The starting design was a 63-residue helical minibinder, modelled against a DUF5130 family protein from Actinomycetota, or possibly one domain of it.

Target sequence: MLAGDSLTTDDVERIEVTVARERARCGVDFSVYVGALEQGRDTALALHAELGEAADDAVLVAVDPGARSTEIVTGAKARRWVDDRACALAALAMISSLSGGDLVGGICHGLTTLGDQARHPQALHTDQP

Starting binder sequence: MSEEELRRLMAAIAEILMKGELDEEEAIRRLIKEFGEDPEDEGVIAYFRSNYREAREVYEKYQ

The binder lay with its first and third helices against a helical surface of the target. From helix 1, Leu6, Met10, Ile13, Ala14 and Met18 covered a largely nonpolar strip that included the target's Ala88, Leu89, Leu92 and Ile95. From helix 3, Val58 and Tyr59 also met target Leu92. Polar contacts ringed this center: binder Glu3 paired with target Arg41, Asn51 and Glu54 with Arg85, Lys61 with Asp116, and Tyr62 with Thr113.

All structures and binding effects described here came from prediction, so they are presumably sensible estimates, but none was measured. Each mutant was made from, and compared with, the best design up to that point, called the incumbent. Substitutions always refer to the binder.

## Mutant 1: position 55

The substitution p.Ala55Val was predicted to be severely damaging. Ala55, in helix 3, had only grazed the target's Leu89 and Leu92, and with valine the binder could not be placed reliably. A light contact need not mean spare room: the branched side chain probably crowded a spot where the helices approached closely. The starting design remained the incumbent.

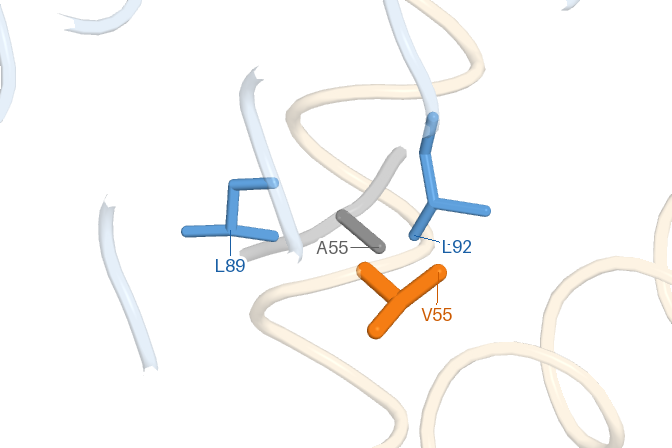
Close-up of p.Ala55Val with target Leu89 and Leu92, showing the old side chain in gray, the new one in orange and target residues in blue. These views use one predicted model apiece and draw its polar contacts as dashes; the discussion ignores those that don't recur across predictions.

## Mutant 2: position 3

With p.Glu3Gly, predicted binding was stronger. Glu3, near the start of helix 1, had formed a salt bridge with target Arg41 but had also pressed against the like-charged Asp84. Glycine gave up the bridge and kept only a faint contact with Asp84. Relief of the repulsion may have outweighed the lost ion pair. This mutant became the incumbent.

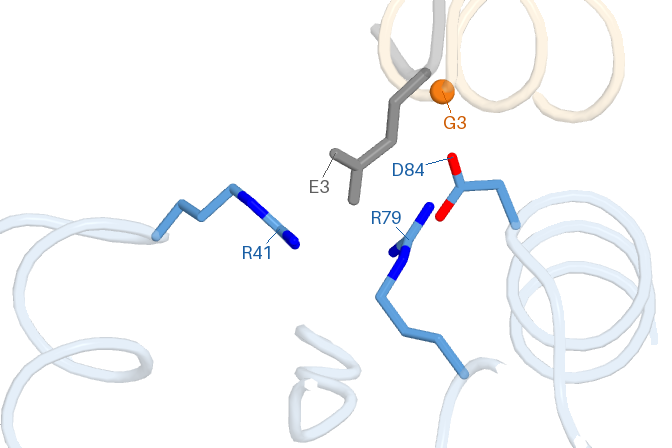
The p.Glu3Gly site with target Arg41, Arg79 and Asp84.

## Mutant 3: position 59

The p.Tyr59Glu mutant was predicted to bind far worse. In helix 3, the tyrosine had rested on target Leu92 and Ser96, whereas glutamate reached only Leu92. Binder Tyr62 gained a hydrogen bond to target Asp116, but binder Val58 lost its contact with Ala93. A carboxylate was presumably a poor replacement for a broad ring beside a nonpolar surface, and Tyr59 was kept.

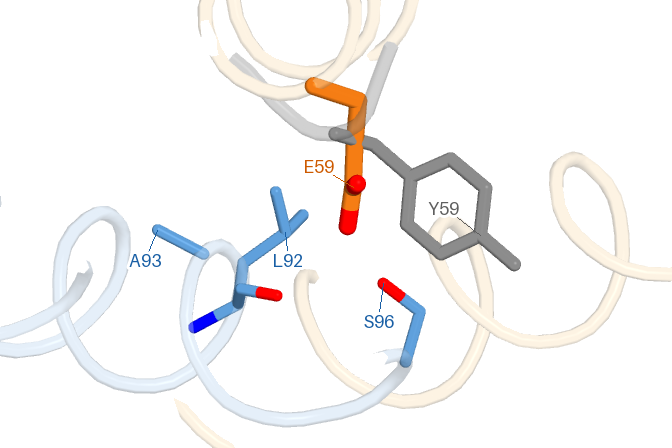
The p.Tyr59Glu site with target Leu92, Ala93 and Ser96.

## Mutant 4: position 55

The substitution p.Ala55Gly was expected to enhance affinity. Like alanine, glycine just brushed target Leu89 and Leu92, so no new contact accounted for the gain. Glycine usually destabilizes a helix, but taken with the valine result, this suggested that a close approach mattered more here. Gly55 joined Gly3 in the incumbent.

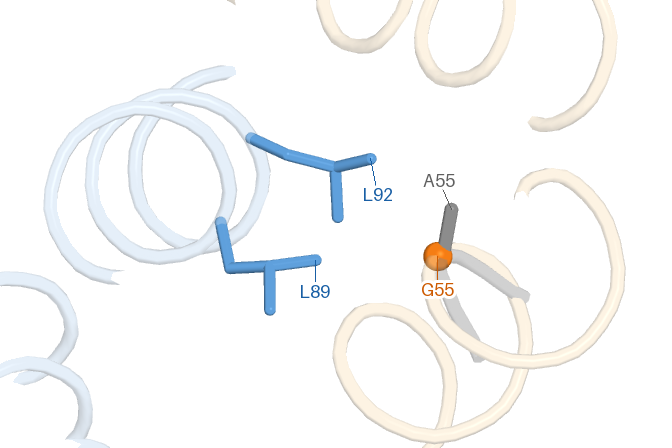
The p.Ala55Gly site with target Leu89 and Leu92.

## Mutant 5: position 62

The p.Tyr62Asn mutant was superior by the score. At the end of helix 3, Tyr62 had lain against target Ala93 and His109 and hydrogen-bonded to Thr113. Asparagine preserved these contacts and added a backbone hydrogen bond with His109. The compact amide apparently suited this polar edge better than the long ring did, and Asn62 was carried forward.

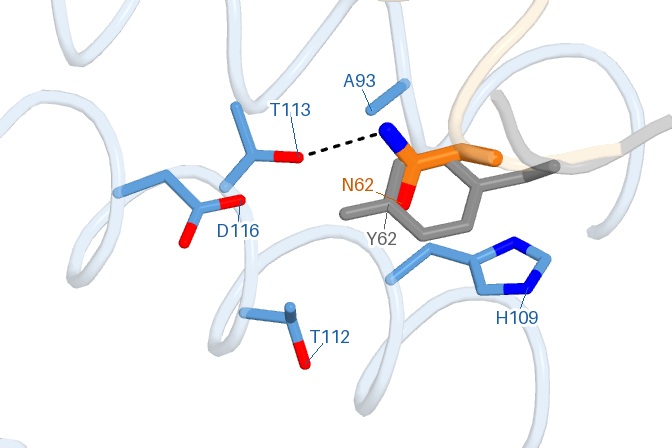
The p.Tyr62Asn site with target Ala93, His109, Thr112, Thr113 and Asp116.

## Mutant 6: position 13

The substitution p.Ile13Val was predicted to be tolerated, with essentially no change. Both residues packed from helix 1 against target Leu92, so the extra carbon of isoleucine seemed to contribute little. With nothing gained, the incumbent retained Ile13.

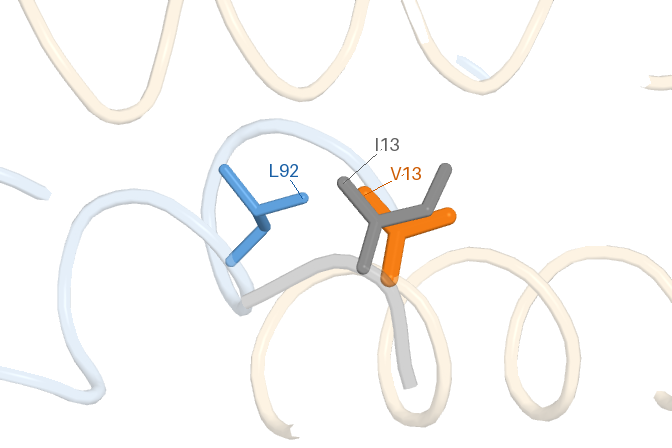
The p.Ile13Val site with target Leu92.

## Mutant 7: positions 10, 51 and 58

Predicted binding was much weaker for p.Met10Leu + p.Asn51His + p.Val58Ala. In the incumbent, Met10 had covered target Ala88, Leu89 and Leu92, Asn51 had hydrogen-bonded to Arg85, and Val58 had packed against both leucines. The mutant yielded no dependable binding position. It altered two central nonpolar contacts and a polar one at once, so no single substitution could be blamed, and none was adopted.

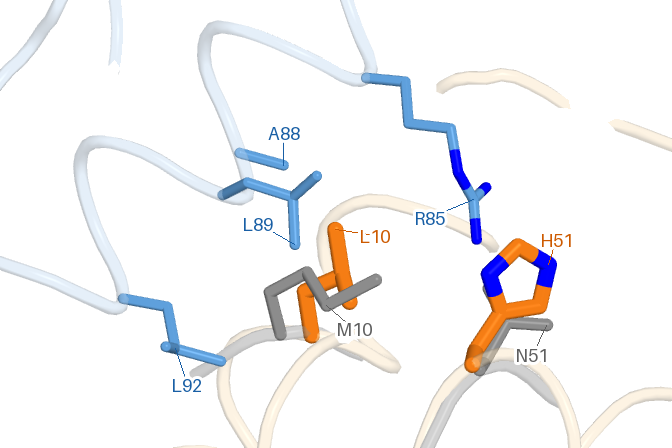
The p.Met10Leu and p.Asn51His substitutions, superimposed on the earlier design's pose, with target Arg85, Ala88, Leu89 and Leu92.

## Mutant 8: position 63

The substitution p.Gln63Asn was expected to reduce affinity. The binder's last residue, just beyond helix 3, had skimmed target Ser96, and the shorter asparagine skimmed both Ser96 and Ala93. Such marginal contacts did not explain the decline. The incumbent was unchanged.

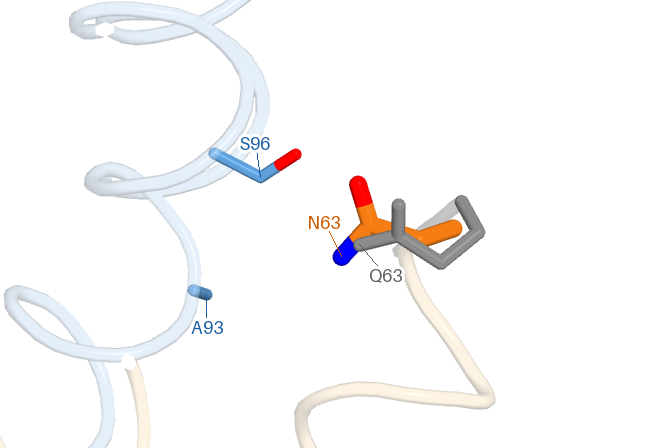
The p.Gln63Asn site with target Ala93 and Ser96.

## Mutant 9: position 18

The p.Met18Phe mutant was inferior by the score. In the incumbent, Met18 had extended from helix 1 across target Ile95, Ser96 and Ser99, but phenylalanine met only Ser99. The rigid ring probably could not follow the surface as flexible methionine had, and so gave up the nonpolar contact with Ile95. Met18 stayed.

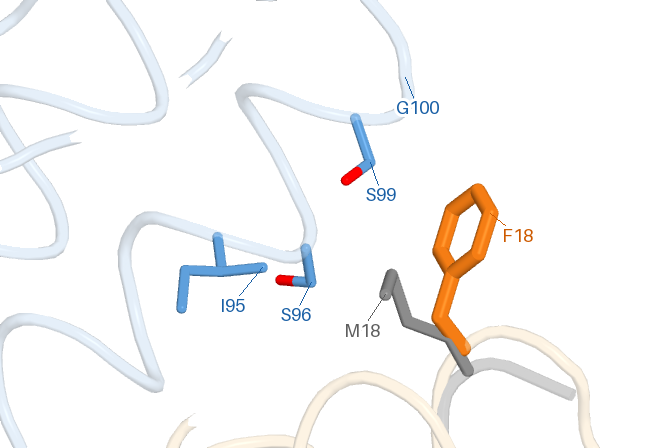
The p.Met18Phe site with target Ile95, Ser96, Ser99 and Gly100.

## Mutant 10: position 55

For p.Gly55Ile, the prediction was of far worse binding. Glycine had sat lightly against target Leu89 and Leu92, while isoleucine, like valine before it, left the complex without a credible arrangement. The order of glycine, then alanine, then the branched residues pointed to a lack of space, despite the hydrophobic surroundings. Gly55 was retained.

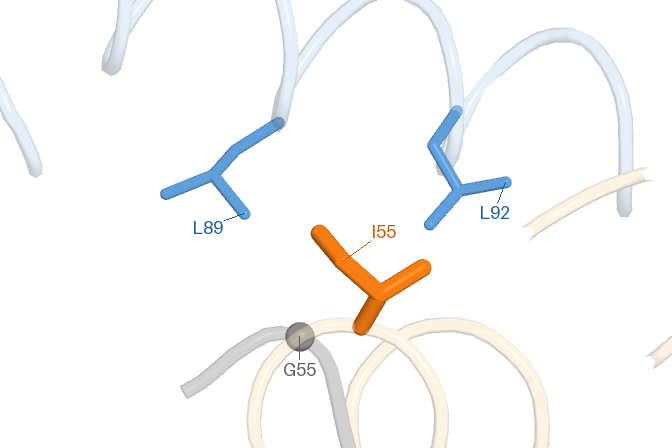
The p.Gly55Ile site with target Leu89 and Leu92.

## Mutant 11: position 59

The substitution p.Tyr59Arg was predicted to be highly damaging. Arginine hydrogen-bonded to target Ser96 but lost the packing that tyrosine had made on Leu92 and Ser96, and binder Asn62 lost contact with Ala93. Since both charges had now fared badly here, the likely problem was loss of the ring's packing, which a hydrogen bond did not offset. The incumbent stood.

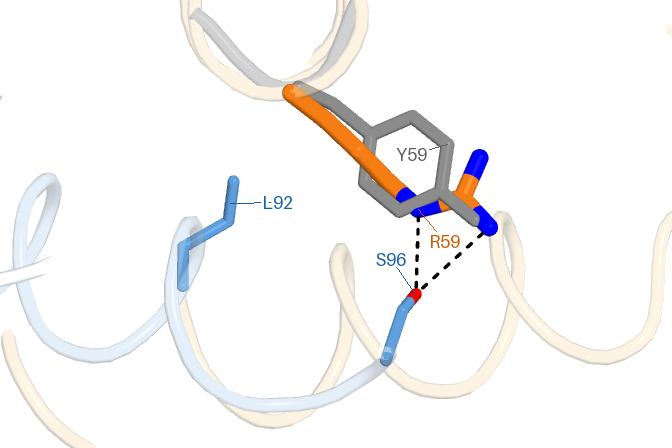
The p.Tyr59Arg site with target Leu92 and Ser96.

## Mutant 12: positions 10, 61 and 62

The combination p.Met10Leu + p.Lys61Tyr + p.Asn62His was greatly inferior by the score. No trustworthy complex emerged. The substitutions removed the lysine that had paired with target Asp116, replaced the asparagine that had bonded to His109 and Thr113, and reshaped the contact with Ala88, Leu89 and Leu92. Leu10 had also appeared in mutant 7, which made it suspect, but it was never tested alone. All three were discarded.

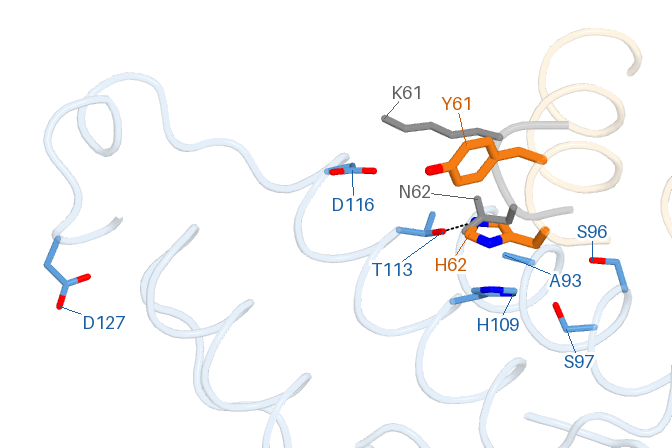
The p.Asn62His and p.Lys61Tyr sites with target Ala93, Ser96, Ser97, His109, Thr113, Asp116 and Asp127.

## Mutant 13: position 59

The substitution p.Tyr59Ile was expected to reduce affinity sharply. Isoleucine kept the contact with target Leu92 but not that with Ser96, and binder Asn62 again came away from Ala93. Hydrophobicity alone was evidently insufficient. All three replacements had failed to pack on both Leu92 and Ser96, suggesting that the reach and flat shape of tyrosine mattered. Tyr59 remained in place.

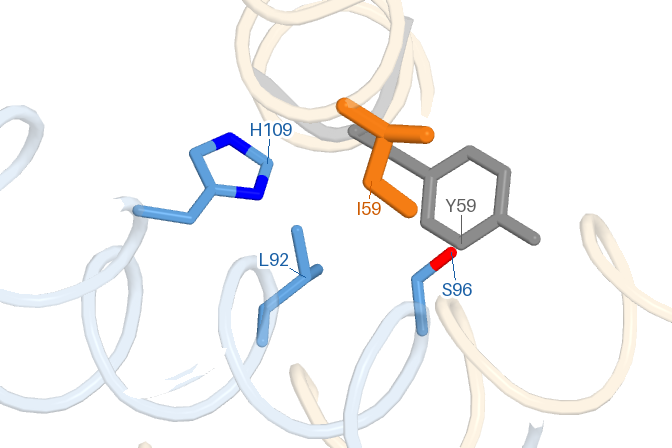
The p.Tyr59Ile site with target Leu92, Ser96 and His109.

## Mutant 14: positions 10, 11 and 63

Together, p.Met10Phe + p.Ala11Arg + p.Gln63Glu were predicted to be advantageous. Phe10 kept methionine's contacts with target Ala88, Leu89 and Leu92 and extended to Arg85. Ala11 and Gln63 had only grazed Ile95 and Ser96, respectively, and neither Arg11 nor Glu63 touched the target consistently. Broader coverage by the aromatic ring was a plausible explanation, although effects of the new charges could not be separated from it. All three entered the incumbent.

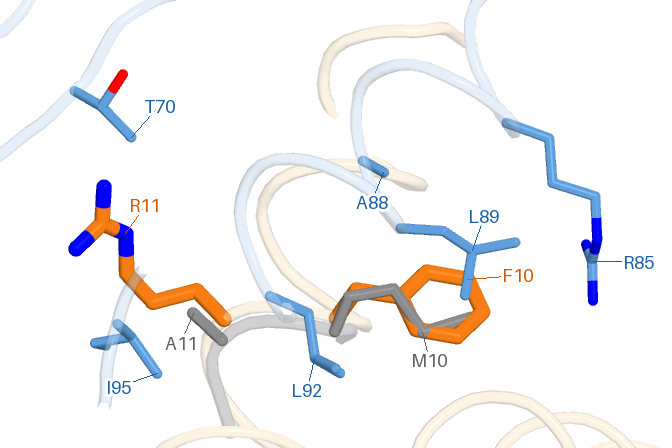
The p.Met10Phe and p.Ala11Arg sites with target Thr70, Arg85, Ala88, Leu89, Leu92 and Ile95.

## Mutant 15: position 7

Predicted binding was weaker with p.Arg7His. In helix 1, Arg7 had packed against target Arg41 despite their like charges, whereas histidine lay against Cys87 and Ala88. Removing an apparent repulsion therefore did not help, in contrast to position 3, and the contacts gave no clear reason. Arg7 was kept.

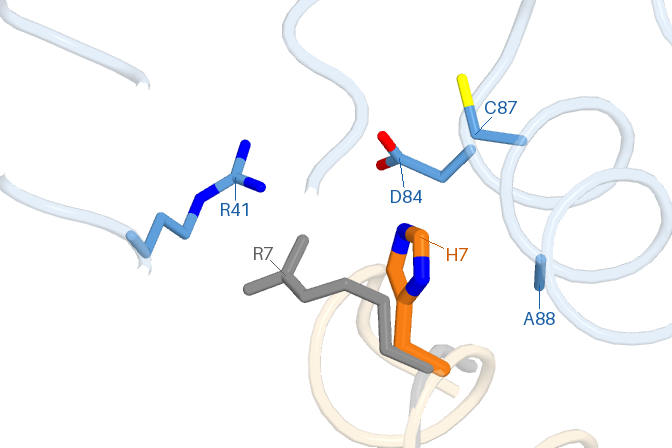
The p.Arg7His site with target Arg41, Asp84, Cys87 and Ala88.

## Mutant 16: positions 10, 54 and 55

The p.Phe10Met + p.Glu54Gly + p.Gly55Ala mutant was predicted to bind worse. Methionine still covered target Ala88, Leu89 and Leu92 but no longer reached Arg85. Gly54 lost both the glutamate's salt bridge to Arg85 and its packing on Leu89, while Ala55 made the same faint contacts as glycine. Binder Asn62 also lost its hydrogen bond to Thr113. A looser hold on Arg85 and the return of the less favored alanine may each have contributed, and the incumbent was retained.

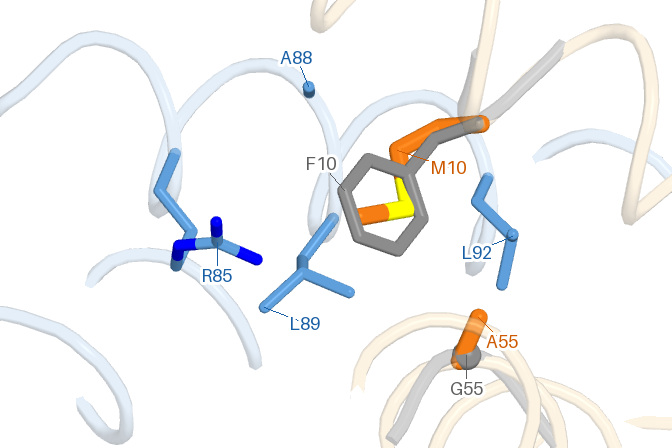
The p.Phe10Met and p.Gly55Ala sites with target Arg85, Ala88, Leu89 and Leu92.

## The final design

The best design overall was mutant 14, which differed from the start by p.Glu3Gly + p.Met10Phe + p.Ala11Arg + p.Ala55Gly + p.Tyr62Asn + p.Gln63Glu. It was predicted to bind far better than the starting design, and its interface was modelled with confidence.

Final binder sequence: MSGEELRRLFRAIAEILMKGELDEEEAIRRLIKEFGEDPEDEGVIAYFRSNYREGREVYEKNE

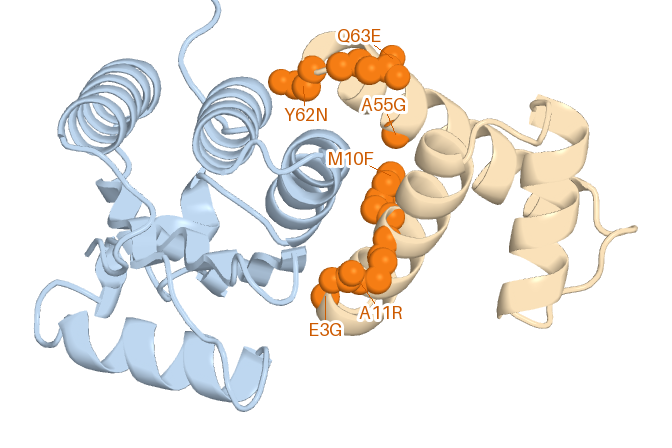
The whole final complex, with the target in pale blue, the binder in pale orange and side chains that differ from the start as orange spheres.

The predictions favored a closely fitted nonpolar center around target Leu92, contacted by binder Phe10, Ile13, Ala14, Val58 and Tyr59, with Leu6 extending the packing to Asp84 and Arg85. Tyrosine was strongly preferred at position 59, glycine did best at 55, and either isoleucine or valine served at 13. Phenylalanine at 10 was supported only in combination with other substitutions.

At the rim, the predictions favored asparagine at binder position 62, bonded to target His109 and Thr113, and glycine over glutamate at 3, beside Asp84. They also preferred arginine to histidine at 7, and methionine to phenylalanine at 18. Binder Asn51 and Glu54 engaged target Arg85, and Lys61 paired with Asp116. These three were replaced only in combinations, all of which scored lower, so their individual worth remained uncertain.

The clearest things to avoid, according to the predictions, were branched side chains at position 55 and the exchange of the ring at 59 for a charged or shorter aliphatic residue, with leucine at 10 also calling for caution.